The target was dihydrofolate reductase from Bacillales, the enzyme that reduces dihydrofolate to tetrahydrofolate. The site spanned helices and loops, where a nonpolar patch lay among positively charged lysines and arginines.

Target sequence: MITLIWAMSRNGVIGRNNQLPWRLPADLKFFKANTTGKTIVMGRKTWESMGSKPLPNRHSVVMTADPSYKAEGADVVHSVEEALTYAERGELMIIGGAGVFKHFLPLADRLIVTRIEEDIEGDVFFPDFSWEDFELVHEEQGVQDEKNPYDYRFLTYERRK

Starting minibinder, 63 residues: ESNKEKFKRLFDEYYKLYMAGKGNSKKAKKLEKELIELADLDPSLAQEWLIFEIDFEDGRDDQ

Backbone model:
């Protein structure tokens, strides 16, 4: 099972200057809950934005074209096909960035999306794809408070059979 | 040593203590305080810390 998990603004922004353009701790909790105990696949920039070290209690896989790249505490793969070998024993979580999402979208069985219900300025956008290939199967309204000052919701989509 | 270089060095050191089950040690708590102070001075440093902070807070209770 291939699952993409990300957060984006209403206008599709997923990053600005190699960072998230929002602070949303509830989304980080949701991300942890959905990825703990699983294999996570990411690109080099995403790995480096997290300090080049694995998140606790997850099996980190870094996908890069650089054959000499080393990622202590993670496995390094150089193709989608290599990354797919990790899906043989469970759910494979694709966590970004945009280029990695683009590679895995045609293969995705499930999308787990945090949508922030406002336009936010950014320089990295989630790739275009056909939402019509997926069906919304779950929606959870996020709790807005002082630490989470956005209107946001958690959306789960499954690929149509 | 820049603040970015100092942050990375201290974060690497804290991470090793946490992964060794020593996240509640006196040394780990001192490092966490320094990391927070650096992140307050330069919010761009906070991005690396934020995604781990949830795991560190939850996991320390089990150490």
């Amino acid at each position: 099972m291939i699952t993409l998990i990300w957060a984006m603004s209403r206008n599709g922004v997923i990053g600005r200057n190699n960072q998230l353009p929002w602070r949303l701790p509830a989304d980080l909790k949701f991300f942890k809950a959905n990825t703990t105990g699983k294999t996570i696949v990411m690109g080099r920039k995403t790995w480096e934005s997290m300090g080049s070290k694995p998140l606790p209690n997850r099996h980190s896989v870094v996908m890069t074209a650089d054959p000499s790249y080393k990622a202590e505490g993670a496995d390094v793969v150089h193709s989608v096909e290599e990354a797919l070998t990790y899906a043989e024993r469970g759910e494979l979580m694709i966590i970004g960035g945009a280029g990695v999402f683009k590679h895995f979208l045609p293969l995705a069985d499930r999308l787990i999306v945090t949508r922030i219900e406002e336009d936010i300025e950014g320089d990295v956008f989630f790739p275009d794809f056909s939402w019509e290939d997926f069906e919304l199967v779950h929606e959870e309204q996020g709790v807005q408070d002082e630490k989470n000052p956005y209107d946001y919701r958690f959306l789960t989509y499954e690929r149509r059979k | 040593e820049s603040n970015k270089e100092k942050f990375k060095r201290l974060f690497d050191e804290y991470y090793k203590l946490y992964m060794a089950g020593k996240g509640n040690s006196k040394k780990a708590k001192k490092l966490e305080k320094e990391l927070i102070e650096l992140a307050d001075l330069d919010p761009s440093l906070a991005q690396e810390w934020l995604i781990f902070e949830i795991d560190f807070e939850d996991g320390r209770d089990d150490q």

All structures and binding effects here came from computation, so they are presumably reasonable guesses rather than measurements.

At the start, the binder's first helix met a target loop: Phe11 and Asp12 engaged Lys53, Tyr15 hydrogen-bonded to the Pro54 backbone, and Tyr18 and Met19 rested on Pro56. The binder's third helix set Ile51, Phe52 and Ile54 against the nonpolar patch, while its Asp55 and Asp58 formed salt bridges with target Arg58 and Lys32. Each round applied substitutions to the working design, the best binder so far, and was judged against it.

## Round 1: A46W + I54E

With A46W + I54E, the modelled interaction got much weaker. In the third helix, binder Ala46 had only grazed target Arg23, while Ile54 had rested on target Leu28 and Lys29. The variant could not be placed reliably. A charge beside leucine or the bulk of tryptophan might have been responsible.

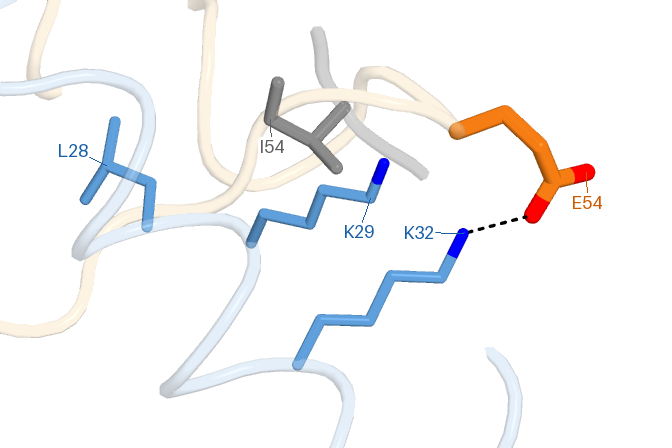
I54E is shown with the old side chain in gray, the new one in orange, and target Leu28, Lys29 and Lys32 in blue. Dashes in these pictures mark polar contacts in a single prediction; the discussion ignores those that don't recur across predictions.

## Round 2: A46T + F52M

A46T + F52M was predicted to be harmful. Binder Phe52 had touched target Met50 and the whole stretch from Lys53 to Pro56, whereas Ala46 had contributed little contact. No dependable binding arrangement emerged. Flexible methionine may have supported the loop less well than a flat ring, although the threonine could also have mattered.

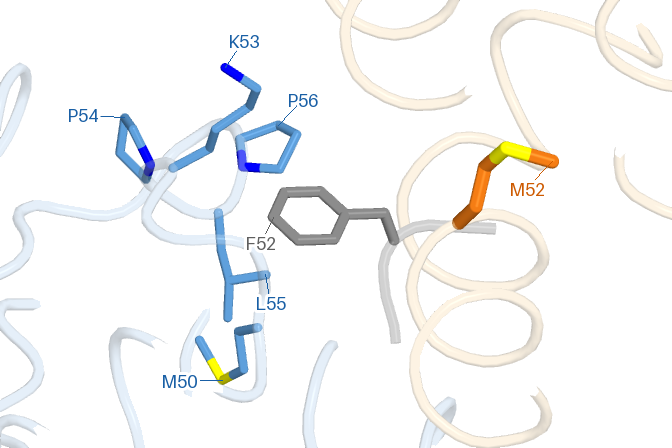
F52M is shown with target Met50, Lys53, Pro54, Leu55 and Pro56.

## Round 3: Q47L

The Q47L variant was predicted to bind more weakly. Binder Gln47, in the third helix, had lain against target Gln19, and with leucine the binder's position became uncertain. Leucine's side chain cannot form hydrogen bonds, so the result suggested a preference for a polar group here.

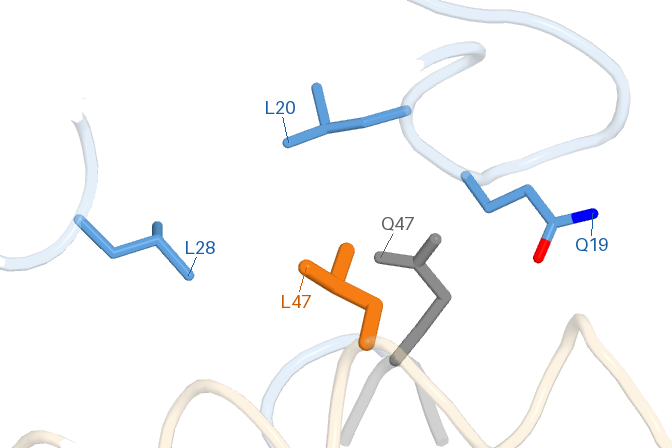
Q47L appears beside target Gln19, Leu20 and Leu28.

## Round 4: Q47N

Q47N made the modelled interaction stronger and entered the working design. Where glutamine had leaned on target Gln19, binder Asn47 hydrogen-bonded to the backbone of target Leu20 and Trp22. Asparagine carries the same amide on a chain one carbon shorter, which probably positioned it better for those backbone groups.

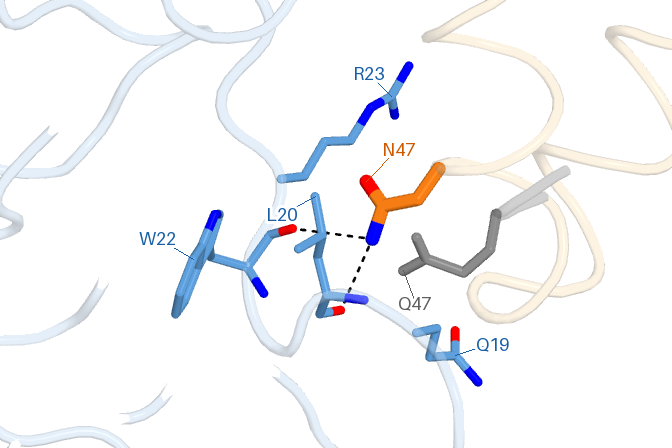
Q47N is drawn with target Gln19, Leu20, Trp22 and Arg23.

## Round 5: Y15F + I51V

Y15F + I51V was predicted to be very harmful. Binder Tyr15 had lain on target Lys53 and Pro54, and phenylalanine lacks the hydroxyl needed for its hydrogen bond to the Pro54 backbone. Valine shortened binder Ile51, which had touched target Leu28 and Leu55. Either loss could have mattered, and there was no trustworthy complex to inspect.

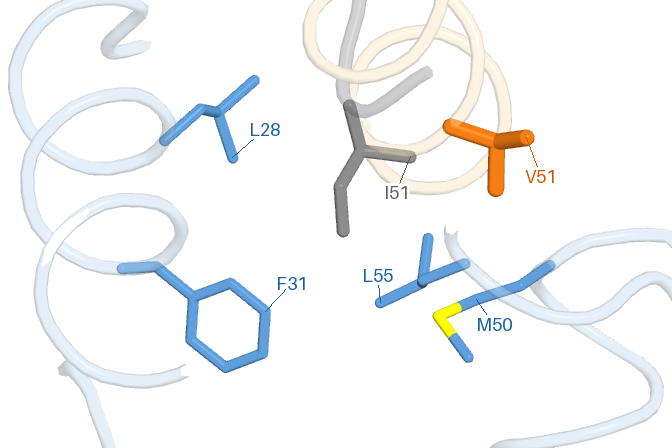
I51V is shown among target Leu28, Phe31, Met50 and Leu55.

## Round 6: F52N + D55A

The binder carrying F52N + D55A was predicted to bind far more weakly. It gave up both the Phe52 ring that had lain along the target loop and the Asp55 charge that had paired with target Arg58. No convincing placement was found, plausibly because nonpolar packing and charge pairing were removed together.

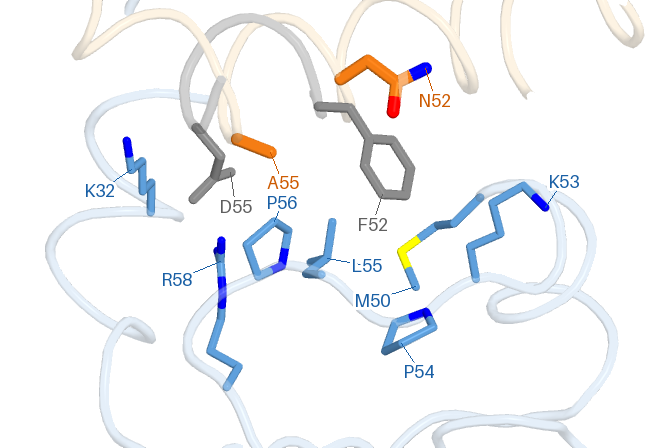
F52N and D55A appear with target Lys32, Met50, Lys53 through Pro56, and Arg58.

## Round 7: A46I

A46I alone made the modelled interaction much weaker. In the working design, binder Ala46 now rested against target Arg23, but the isoleucine variant had no well-defined position. Isoleucine branches close to the backbone and favors helices less than alanine, so crowding or a less stable helix were possible explanations.

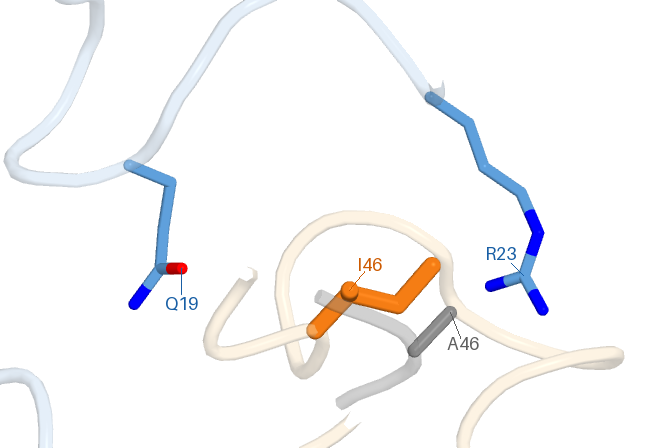
A46I is shown near target Gln19 and Arg23.

## Round 8: E48N + L50Y

Predicted binding became far weaker with E48N + L50Y. In the third helix, binder Glu48 had contacted target Met50, and binder Leu50 had contacted target Pro25 and Leu28. The new contacts could not be read reliably. Tyrosine may have been too large for the space, and asparagine is a poorer helix former than glutamate, but neither was tested alone.

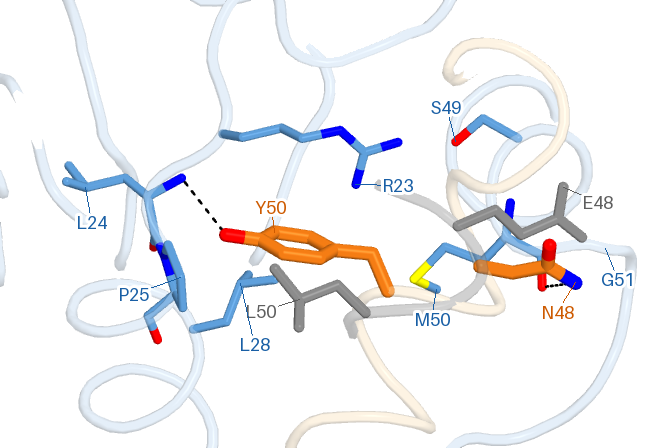
L50Y and E48N are drawn with target residues including Pro25, Leu28, Met50 and Gly51.

## Round 9: I51L + F52I

I51L + F52I was predicted to be strongly harmful. Binder Ile51 had met target Leu28 and Leu55, next to the broad loop contact of Phe52, and the variant found no secure fit. Both replacements were still nonpolar, which suggested that shape mattered as well as hydrophobicity at one or both positions.

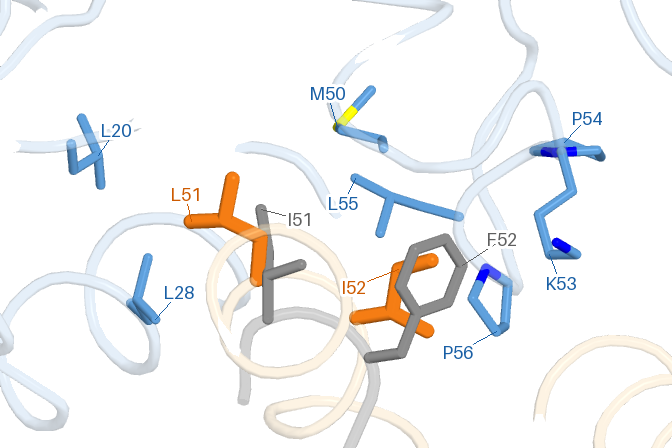
F52I and I51L are overlaid on the earlier design's pose, with target Leu20, Leu28, Met50 and Lys53 through Pro56.

## Round 10: I54Y

With I54Y, the binder was predicted to bind more weakly. Tyrosine kept isoleucine's contacts with target Leu28, Lys29 and Lys32 and added Pro25, and some packing appeared elsewhere. However, binder Leu50 lost target Pro25 and Leu28, and binder Asn47 lost its hydrogen bond to target Leu20. The larger ring seemed to gain surface at its neighbors' expense.

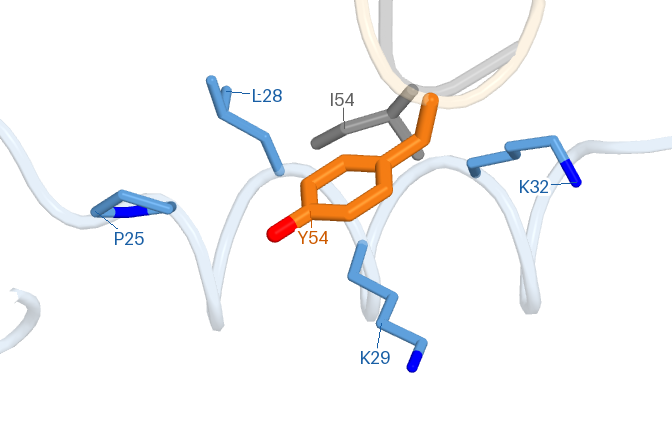
I54Y appears with target Pro25, Leu28, Lys29 and Lys32.

## Round 11: I51V + D55Q

The modelled interaction got much weaker with I51V + D55Q. Valine offered less reach toward target Leu28 and Leu55, and neutral glutamine could not reproduce the salt bridge from binder Asp55 to target Arg58. The complex was too uncertain to interpret, so both remained possible causes. The working design still carried only Q47N.

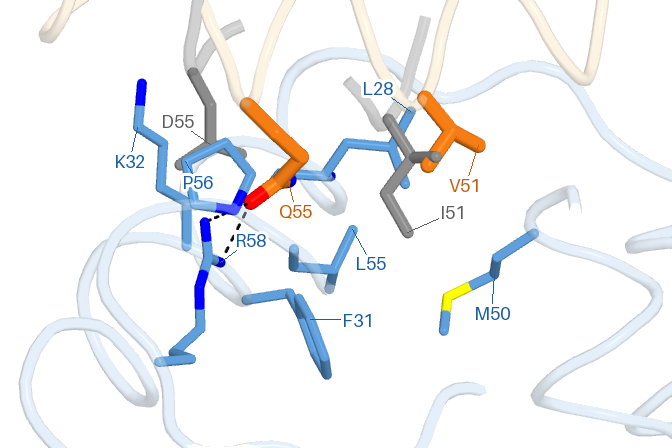
D55Q and I51V are shown with target residues including Leu28, Lys32, Leu55 and Arg58.

## Round 12: S44A + E48Q

S44A + E48Q was predicted to be helpful, and both substitutions were carried forward. In the third helix, binder Ser44 had only brushed target Gln19, whereas Ala44 hydrogen-bonded to it through the backbone. Binder Gln48 kept the contact with target Met50, and binder Asp12 gained packing against target Lys53. Alanine may have steadied the helix, or a neutral amide may have suited the nearby methionine better than a charge; their contributions could not be separated.

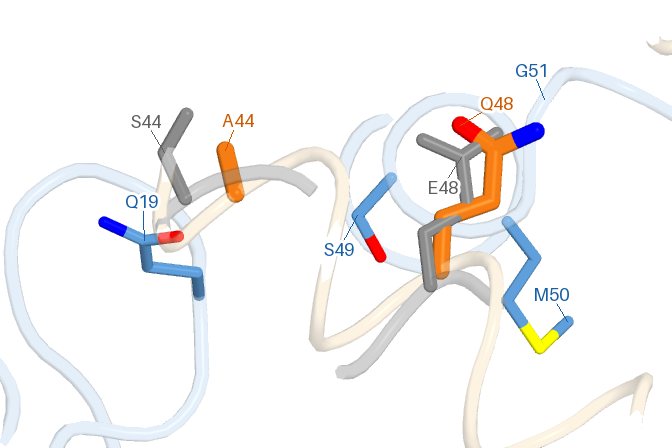
E48Q and S44A are drawn with target Gln19, Ser49, Met50 and Gly51.

## Round 13: F52L + D55F

The F52L + D55F variant was predicted to bind much more weakly. Binder Leu52 held no consistent target contact where phenylalanine had spanned the loop. Binder Phe55 lay against target Phe31, Lys32, Leu55 and Arg58 but could not form the old salt bridge. Binder Ile54 and Phe56 gained contacts, while Asp12, Ala44 and Gln48 lost some. The new packing apparently did not repay these losses.

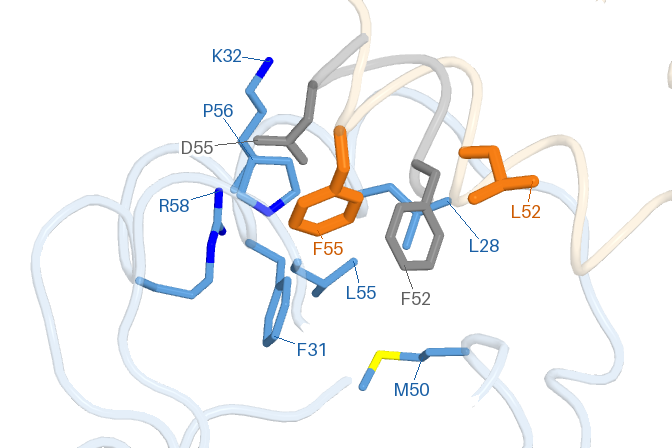
D55F and F52L appear with target residues including Phe31, Lys32, Leu55 and Arg58.

## Round 14: Y18F + I51M

With Y18F + I51M, the binder was predicted to bind more tightly, and it became the working design. Binder Phe18 rested on target Pro56 as tyrosine had, so that contact did not need the hydroxyl. Binder Met51 kept target Leu28 and exchanged Leu55 for Met50. Its longer, unbranched chain may have fitted the nonpolar patch better, though the gain could be assigned only to the pair.

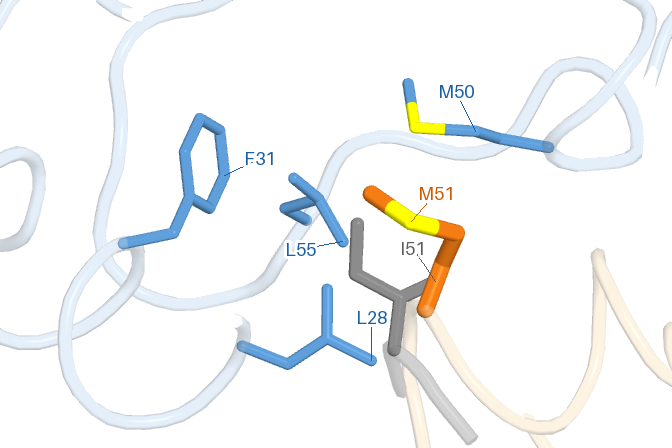
I51M is shown among target Leu28, Phe31, Met50 and Leu55.

## Round 15: A44S + I54P

A44S + I54P was predicted to be very harmful. By now binder Ala44 only skimmed target Gln19, and Ile54 lay against target Lys32. The variant yielded no reliable complex. Proline lacks the backbone hydrogen that helices use for hydrogen bonding, so distortion of the third helix was plausible, although serine could have contributed.

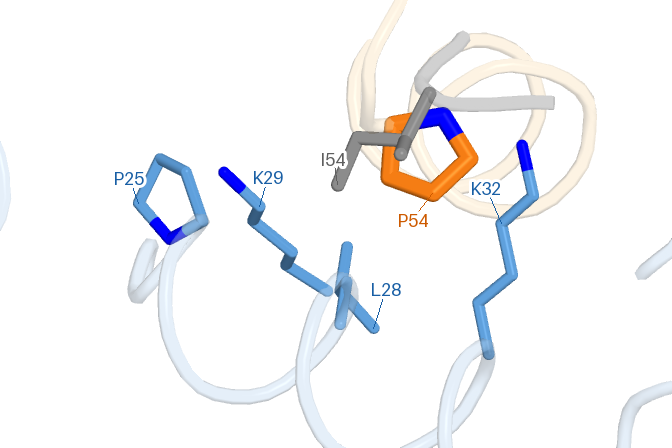
I54P is drawn beside target Pro25, Leu28, Lys29 and Lys32.

## Round 16: A46S

A46S was predicted to be harmless, leaving the modelled interaction about the same, and it was not kept. Binder Ser46 hydrogen-bonded to target Arg23, which alanine had scarcely reached. Such a bond may do little more than replace bonds to water. Compared with isoleucine in round 7, serine suggested that a small side chain was more easily accommodated here.

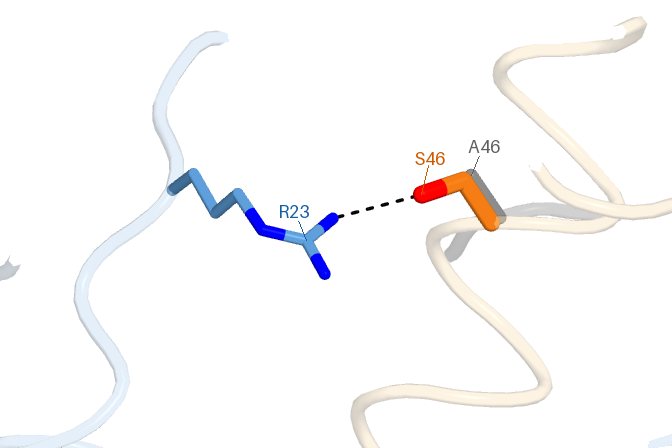
A46S is shown with target Arg23.

## Round 17: A46E + I54P

A46E + I54P made the modelled interaction far weaker and was discarded. Binder Glu46 turned a marginal contact with target Arg23 into a salt bridge, and binder Pro54 touched target Leu28 and Lys29 as well as Lys32. Binder Met51 and Asp55 also gained contacts. However, binder Phe52 lost target Met50 and Lys53, and Asp12 lost its packing on that lysine. Proline may have disturbed the helix, as suspected in round 15, but it was never tested alone.

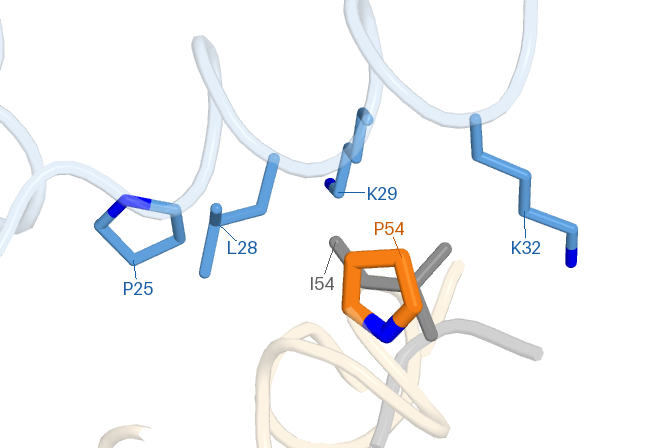
I54P appears with target Pro25, Leu28, Lys29 and Lys32.

## The final design

The best design combined Y18F + S44A + Q47N + E48Q + I51M. It was predicted to bind far more tightly than the starting binder, and its interface was modelled with confidence.

Final sequence: ESNKEKFKRLFDEYYKLFMAGKGNSKKAKKLEKELIELADLDPALANQWLMFEIDFEDGRDDQ

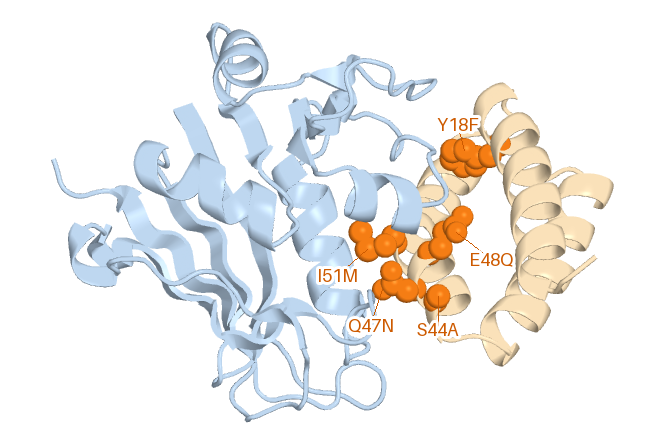
The whole final complex is shown with the target in pale blue, the binder in pale orange, and side chains that differ from the start as orange spheres.

## What this target wanted

The predictions favored a nonpolar center of particular shape. Binder Phe52 lay across target Met50 and Lys53 through Pro56, and every variant replacing it fared worse, though always alongside another substitution. Binder Leu50 and Met51 covered target Leu28, with Ile54 against target Lys32. From the first helix, aromatic Phe11, Tyr15 and Phe18 lined the target loop.

Around that center, the favored design met the target's positive charges with acids: binder Asp12 with Lys53, Asp55 with Arg58, and Asp58 with Lys32. A short amide was preferred at binder position 47, although in the final model it rested on target Gln19 without its earlier backbone hydrogen bonds. Binder Ala44 and Gln48 were favored as a pair.

The predictions argued for keeping binder position 46 small and avoiding tyrosine at 54. Paired substitutions also cautioned against proline or glutamate at 54 and against removing the acid at 55. Added contacts were not predicted to help when they came at the cost of the existing central packing.